Fitting an antibody to the charged and nonpolar surface of Gar1

This site on archaeal Gar1, a protein of the H/ACA RNA-protein complex, sets arginines and a polar loop beside methionines and phenylalanines. A binder must cover nonpolar surface while compensating polar groups for the water it displaces. Nothing here has been assayed: the structures and all effects on binding are model predictions.

Target sequence: MDFLGKVTEITTDGRLIVQCSEAPEIGAFVFDSGQNRMGIVKRVFGPVSAPYASVETRAAATDQMIGTNLYTKGGKQHGKDKGRSRRD

Starting antibody Fv: VH: QVQLVQSGAEVKKPGSSVKVSCKASGGTFSDYQMHWVRQAPGQGLEWMGGIDPEYDIADYNQRFKGRVTITADESTSTAYMELSSLRSEDTAVYYCARGGYPLLSINLLAYWGQGTLVTVSS VL: DIVMTQTPLSLSVTPGQPASISCRSSQSLLYRNNVHALHWYLQKPGQSPQLLIYFASTRASGVPDRFSGSGSGTDFTLKISRVEAEDVGVYYCMQLYQSPKTFGQGTKLEIK

Predicted structure:
Amino acid sequence: MDFLGKVTEITTDGRLIVQCSEAPEIGAFVFDSGQNRMGIVKRVFGPVSAPYASVETRAAATDQMIGTNLYTKGGKQHGKDKGRSRRD
Amino acid sequence: QVQLVQSGAEVKKPGSSVKVSCKASGGTFSDYQMHWVRQAPGQGLEWMGGIDPEYDIADYNQRFKGRVTITADESTSTAYMELSSLRSEDTAVYYCARGGYPLLSINLLAYWGQGTLVTVSS
Amino acid sequence: DIVMTQTPLSLSVTPGQPASISCRSSQSLLYRNNVHALHWYLQKPGQSPQLLIYFASTRASGVPDRFSGSGSGTDFTLKISRVEAEDVGVYYCMQLYQSPKTFGQGTKLEIK
């Protein structure tokens, strides 16, 4: 797993804002240190040298998640495709 | 109200395979990871692996990686664990467990199936 | 792999008396901002495990307040302030910090 960054803020609609060292790809799968699901990268913004990522979760995030270290794992979700199942 | 119902007990011979099912009801199946934990008679709990049904990504305990396959079928809300090359040491109760508390971002093992006894004997 | 070590492995308690179970991890479970990915489960006789405590100190829904958890870093404790007959079973600590997810060996609690 590649380090994405630390959660710094929660938006009013419950997305995680992550301070990154490198810009991630939009659609990247996001996990915690134990490979527990966190969400998917939705937006990347801010300066090139200090990018931020918006991470969409299935359940609304709360301020209790601030300070969580997040990671990306290879692979990318592009829309839900119910007709496919894959294993890595 | 979350319920996990597992397939029935099985008696297997050494060298064969077993496939245990776990049907989930309550909530949206793909919102949660499904995990498998086993317990040999008189012994503790051992995590075998888990699957994220939305990402279709499985994570395995390396002790089982060569023999365990975990899959999920969203259309039937059912997860499966297949253990191959069975040995007498694989005699155990096999549990499925689902994450809960989606607001906490960690998929805690909050909901457990009733367990499936797999007996491996000649 | 993170090794989880419980002590004692069994204890016998007179009803109404306190009980304390220790769990030590082979490495820090610090997850975020003083939050530790250490959880406690109870398996009553003949039953599936049930979640008692998550993030070291937070009681799961429906768990009586006589159960409490504490600790940080690598050292964690589950306490029962006043043991009741329904508390009989095997207690497990579990870490969700790192894959593979691992349990302690279990602590069997009996009455008397």

Binder residues are marked HC (heavy chain) or LC (light chain), and unmarked residues belong to Gar1. Numbering is sequential along each chain. Each trial alters the template, the best design so far, and is compared with it.

Problem: What does HC Q33D do in the first heavy-chain loop?

Solution: The predicted effect is strongly positive. HC Gln33 hydrogen-bonds to the Gln35 backbone, whereas the aspartate forms a salt bridge with Arg58. That arginine also gains HC Asp52 as a partner and gives up its bridges to HC Asp31 and HC Glu54, suggesting that it finds a better arrangement of negative charge. The variant becomes the template.

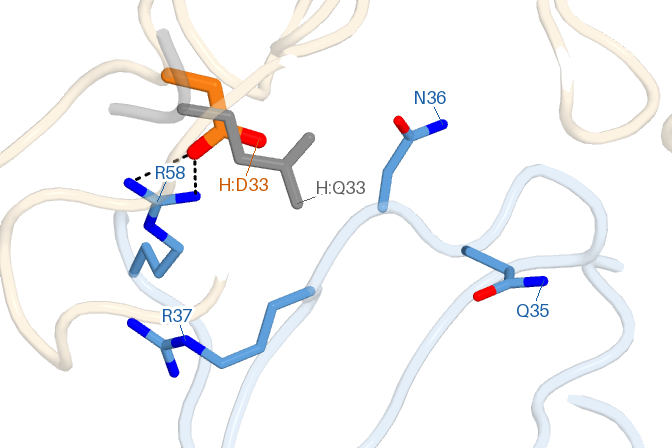
HC Q33D near Gln35, Asn36, Arg37 and Arg58, with the old side chain gray, the new one orange and target residues blue. Here and below, any dashes link polar atoms that lie close in one sampled model; some don't hold up in repeat predictions, and the text doesn't count them.

Problem: How does LC Y31E + LC S99D fare?

Solution: It is predicted to bind far worse. In the template, LC Tyr31 hydrogen-bonds to Asp32 and rests against Thr68, while LC Ser99 touches Gln35. The variant cannot be placed reliably. Putting an acid beside Asp32 could cause repulsion, though either substitution may be responsible.

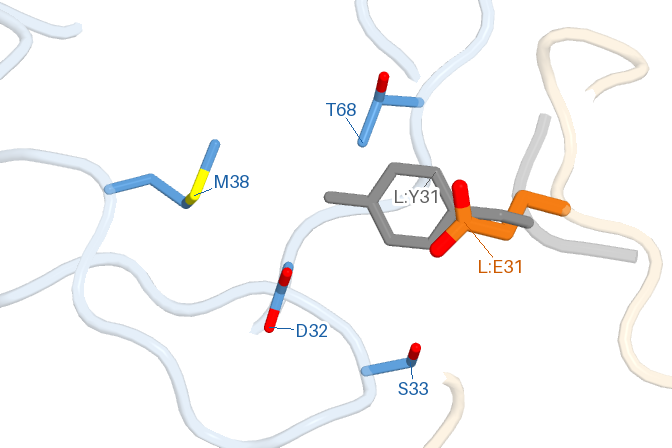
LC Y31E overlaid on the template's pose, near Asp32, Ser33 and Thr68.

Problem: What follows from LC K101L in the third light-chain loop?

Solution: This substitution is computed to be highly unfavorable. LC Lys101 donates a hydrogen bond to Asn36, which a leucine side chain cannot do. Losing that bond or the positive charge may explain the result, but there is no dependable structure to check.

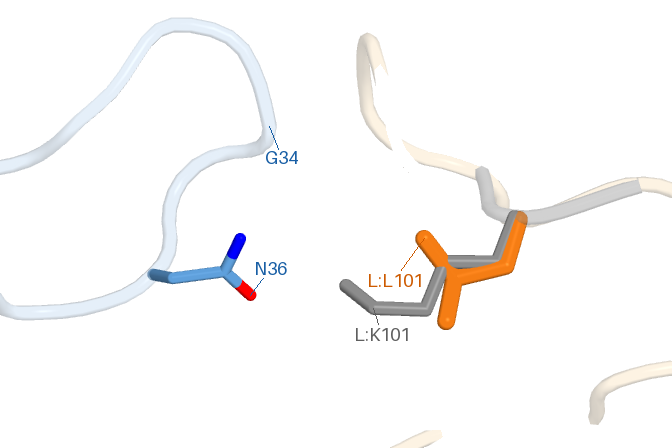
LC K101L overlaid on the template's pose, beside Gly34 and Asn36.

Problem: What is the effect of HC D56N + LC Y97F?

Solution: Predicted binding is essentially unchanged, so the template stays. LC Phe97 keeps the tyrosine's hydrogen bonds to Ser33 and Gly34, which use the binder's backbone and need no ring hydroxyl. HC Asp56 has no lasting target contact, and asparagine only grazes Lys80, Gly83 and Arg84.

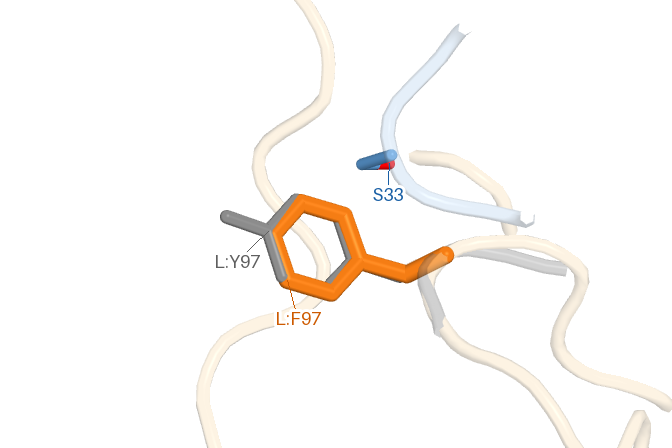
LC Y97F next to Ser33.

Problem: How does HC Y55F + LC L96S compare?

Solution: The pair has a large negative predicted effect. In the template, HC Tyr55 lies against Phe29, Arg37 and Ile40, and LC Leu96 brushes Gly34 and Asn36. The variant's placement is uncertain, and these contacts do not explain so large a drop.

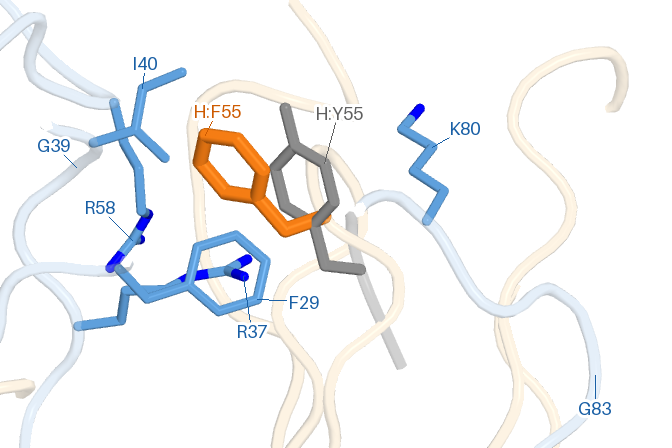
HC Y55F among Phe29, Arg37, Gly39 and Ile40.

Problem: What happens with HC Y101K + LC N33L?

Solution: The computed effect is neutral, and neither substitution is kept. HC Tyr101 touches Ala59 and LC Asn33 hydrogen-bonds to the Ile66 backbone, while their replacements make no steady contact. A new backbone bond between HC Leu103 and Ala60 may offset the losses.

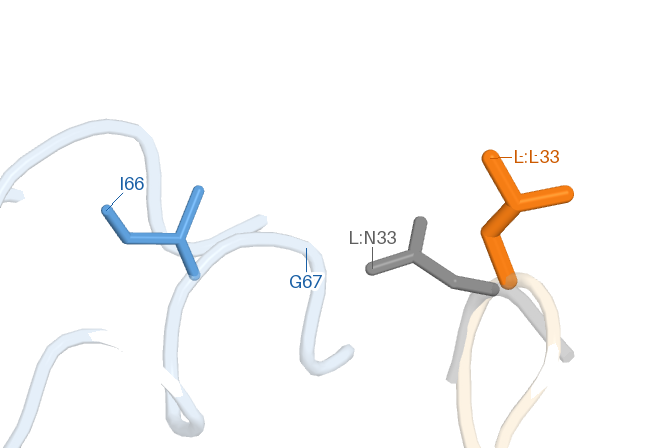
LC N33L beside Ile66 and Gly67.

Problem: Where does HC Y55F + HC N107G lead?

Solution: It is predicted to bind about as well as the template, which remains in place. Phenylalanine preserves the packing with Phe29, Arg37 and Ile40, so the hydroxyl seems dispensable in this combination. Glycine gives up the hydrogen bond from HC Asn107 to Asn36, while HC Leu103 again gains its bond to Ala60.

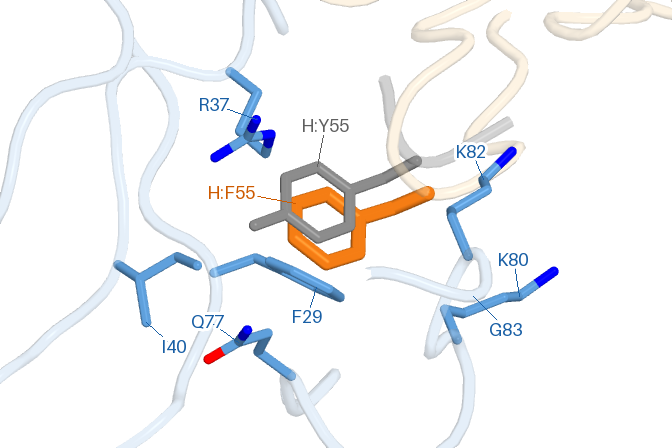
HC Y55F with Phe29, Arg37, Ile40 and Lys80.

Problem: What comes of HC D52Q + LC S99L?

Solution: Predicted binding is much worse. HC Asp52 bridges both Arg37 and Arg58, a charge pairing that neutral glutamine cannot supply. Leucine may also crowd Gln35 where LC Ser99 fits. With two substitutions and no trustworthy pose, both explanations are tentative.

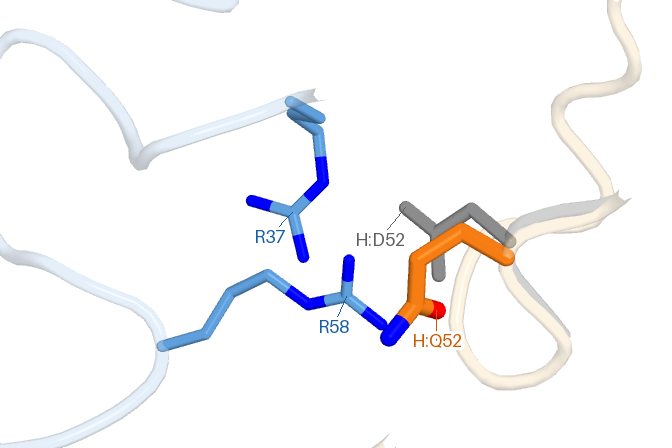
HC D52Q overlaid on the template's pose, near Arg37 and Arg58.

Problem: How does the design respond to HC N107G + LC R32S?

Solution: The pair is computed to be highly favorable, and both substitutions enter the template. LC Ser32 keeps the arginine's hydrogen bond to the Gln64 backbone and its contact with Thr68, but no longer packs against Gln64 or Met65. Nearby, LC Val35 now meets Gln64, and LC Asn33 bonds to Ile66 backbone to backbone. As before, HC Gly107 loses the Asn36 bond and HC Leu103 gains one to Ala60. Smaller side chains may let the loops settle closer, though neither substitution is tested alone.

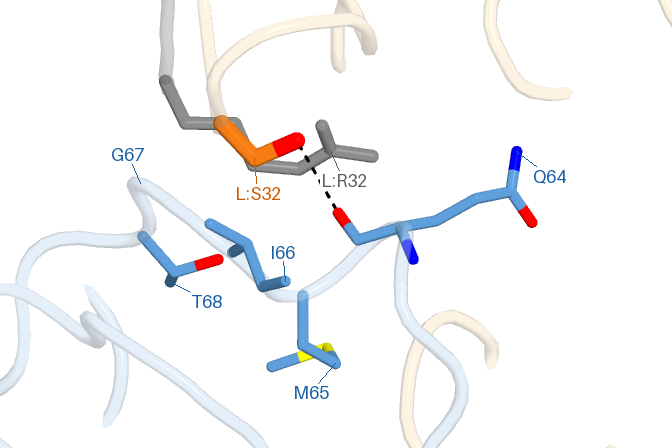
LC R32S alongside Gln64, Met65, Ile66 and Thr68.

Problem: What does HC L104G + HC I106R do in the third heavy-chain loop?

Solution: Its predicted effect is sharply negative. HC Leu104 covers Gln64 and Met65, and HC Ile106 sits against Met38 and Arg58. No reliable pose emerges, but glycine plausibly strips away nonpolar packing while arginine brings a like charge toward Arg58.

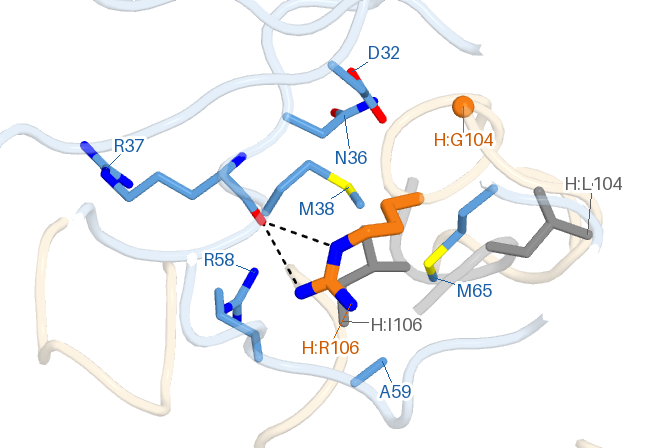
HC L104G + HC I106R near Met38, Arg58 and Met65.

Problem: And HC I106W + LC S99Q?

Solution: This variant is predicted to bind far worse. Both side chains grow, one where HC Ile106 meets Met38 and Arg58, the other where LC Ser99 meets Gln35. Crowding is a reasonable guess, although the new contacts cannot be modelled with confidence.

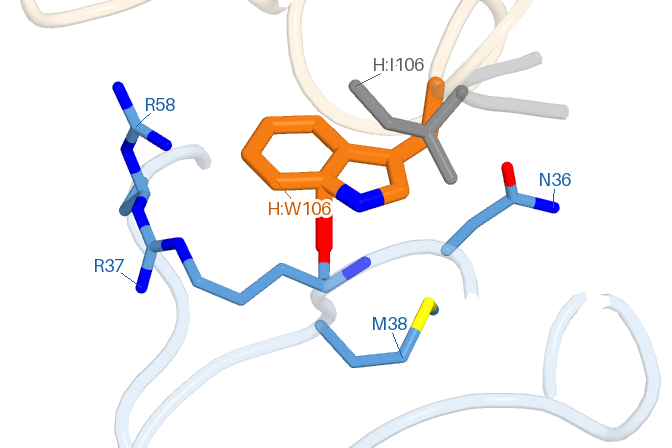
HC I106W near Asn36, Arg37, Met38 and Arg58.

Problem: What results from HC I57V + LC N33F?

Solution: The combination is computed to be very unfavorable. HC Ile57 reaches Phe29 and Phe31, whereas valine, one carbon smaller, loses steady contact. LC Phe33 retains the backbone bond to Ile66. Lost packing against the two rings is a likely cause, but a cost from the bulky LC Phe33 cannot be excluded.

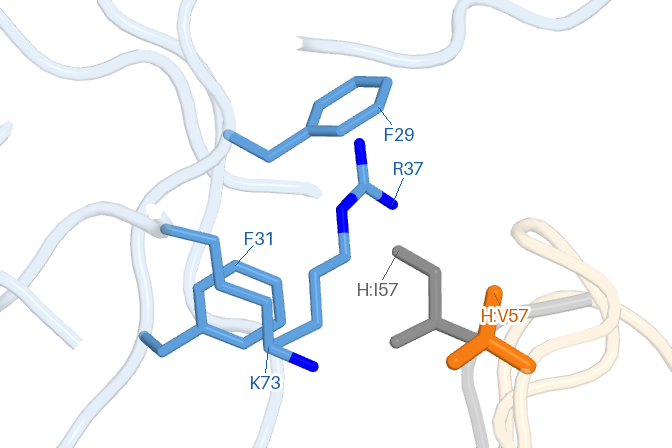
HC I57V near Phe29 and Phe31.

Problem: How does HC I57M + HC L103G turn out?

Solution: The predicted effect is strongly negative. Methionine maintains contact with Phe29 and Phe31. Glycine keeps the backbone bond to Ala60 but loses the packing of HC Leu103 against Met38, Thr57, Ala59, Ala61 and Met65, making it the likelier cause.

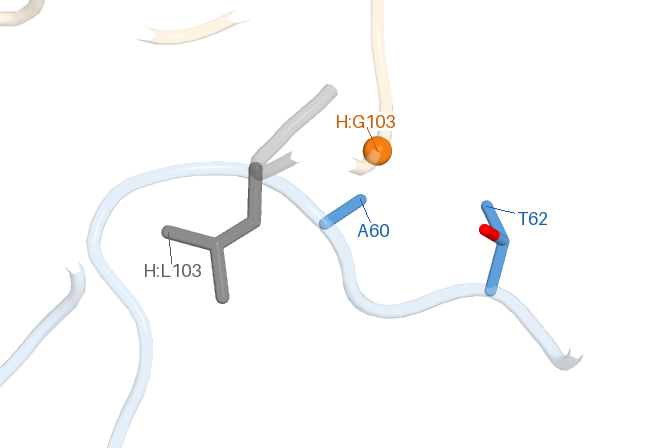
HC L103G near Ala60 and Thr62, with the template overlaid on the variant's pose.

Problem: What about HC D59R + LC L96S?

Solution: It is predicted to bind better and becomes the template. HC Asp59 simply rests against Gln35, while the longer arginine hydrogen-bonds to the Gln35 backbone and to Asn36, which loses its bond with LC Lys101. LC Ser96, like the leucine, only skims Gly34 and Asn36. Arginine's hydrogen-bond donors appear to suit this polar loop, though the gain belongs to the pair.

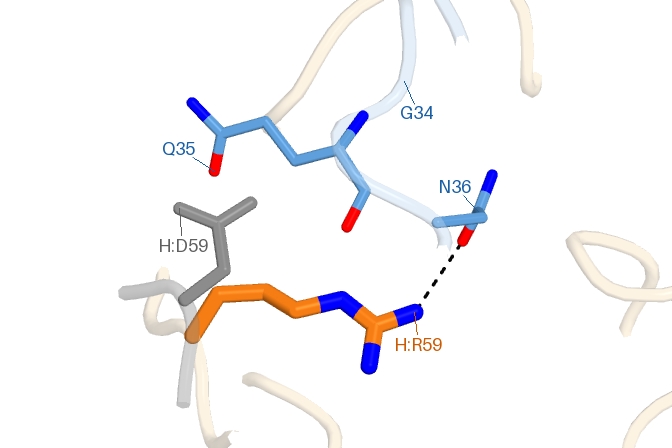
HC D59R beside Gly34, Gln35 and Asn36.

Problem: What does HC L103G do by itself?

Solution: Alone, it is computed to be strongly unfavorable. HC Leu103 nestles among Leu16, Met38, Thr57, Ala59, Ala61 and Met65 and bonds to the Ala60 backbone. Glycine retains only a faint touch on Ala60, and HC Arg59 loses its bond to Asn36. Leaving this largely nonpolar patch uncovered probably accounts for the cost.

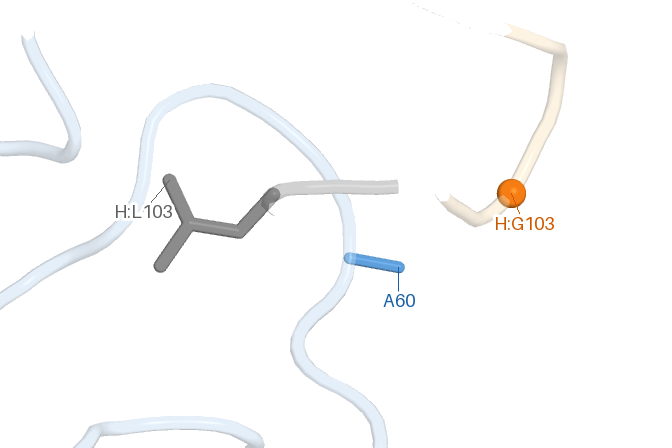
HC L103G near Ala60, with the template overlaid on the variant's pose.

The best design in the series carries HC Q33D + HC D59R + HC N107G + LC R32S + LC L96S. It has a confidently modelled interface and is predicted to bind far better than the start.

Final sequence: VH: QVQLVQSGAEVKKPGSSVKVSCKASGGTFSDYDMHWVRQAPGQGLEWMGGIDPEYDIARYNQRFKGRVTITADESTSTAYMELSSLRSEDTAVYYCARGGYPLLSIGLLAYWGQGTLVTVSS VL: DIVMTQTPLSLSVTPGQPASISCRSSQSLLYSNNVHALHWYLQKPGQSPQLLIYFASTRASGVPDRFSGSGSGTDFTLKISRVEAEDVGVYYCMQSYQSPKTFGQGTKLEIK

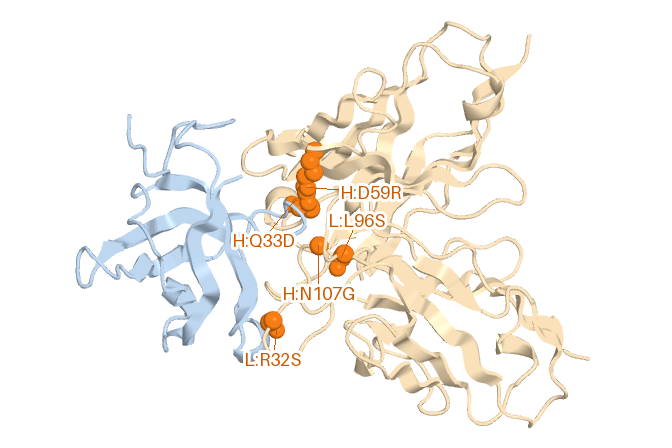
The final complex, with Gar1 pale blue, the binder pale orange and side chains that differ from the start as orange spheres.

The predictions favor a binder that matches each patch of Gar1 in kind. Arg37 and Arg58 call for acids, supplied by HC Asp33, HC Asp52 and HC Glu54. The surface around Met38 and Met65 suits aliphatic side chains, most clearly HC Leu103, supported by HC Leu104 and HC Ile106. Around Phe29 and Phe31, the favored partners are the ring of HC Tyr55 and a side chain with the reach of HC Ile57.

The polar stretch from Asp32 to Asn36 takes hydrogen bonds from LC Tyr31, HC Arg59 and the backbone of LC Tyr97, and LC Lys101 is preferred over leucine. Small residues are favored together at LC 32 and HC 107. The clearest thing to avoid is removing the side chain of HC Leu103. Paired trials also caution against neutralizing HC Asp52, shortening HC Ile57 or HC Leu104, placing an acid beside Asp32, and adding bulk or charge at HC Ile106 or LC Ser99.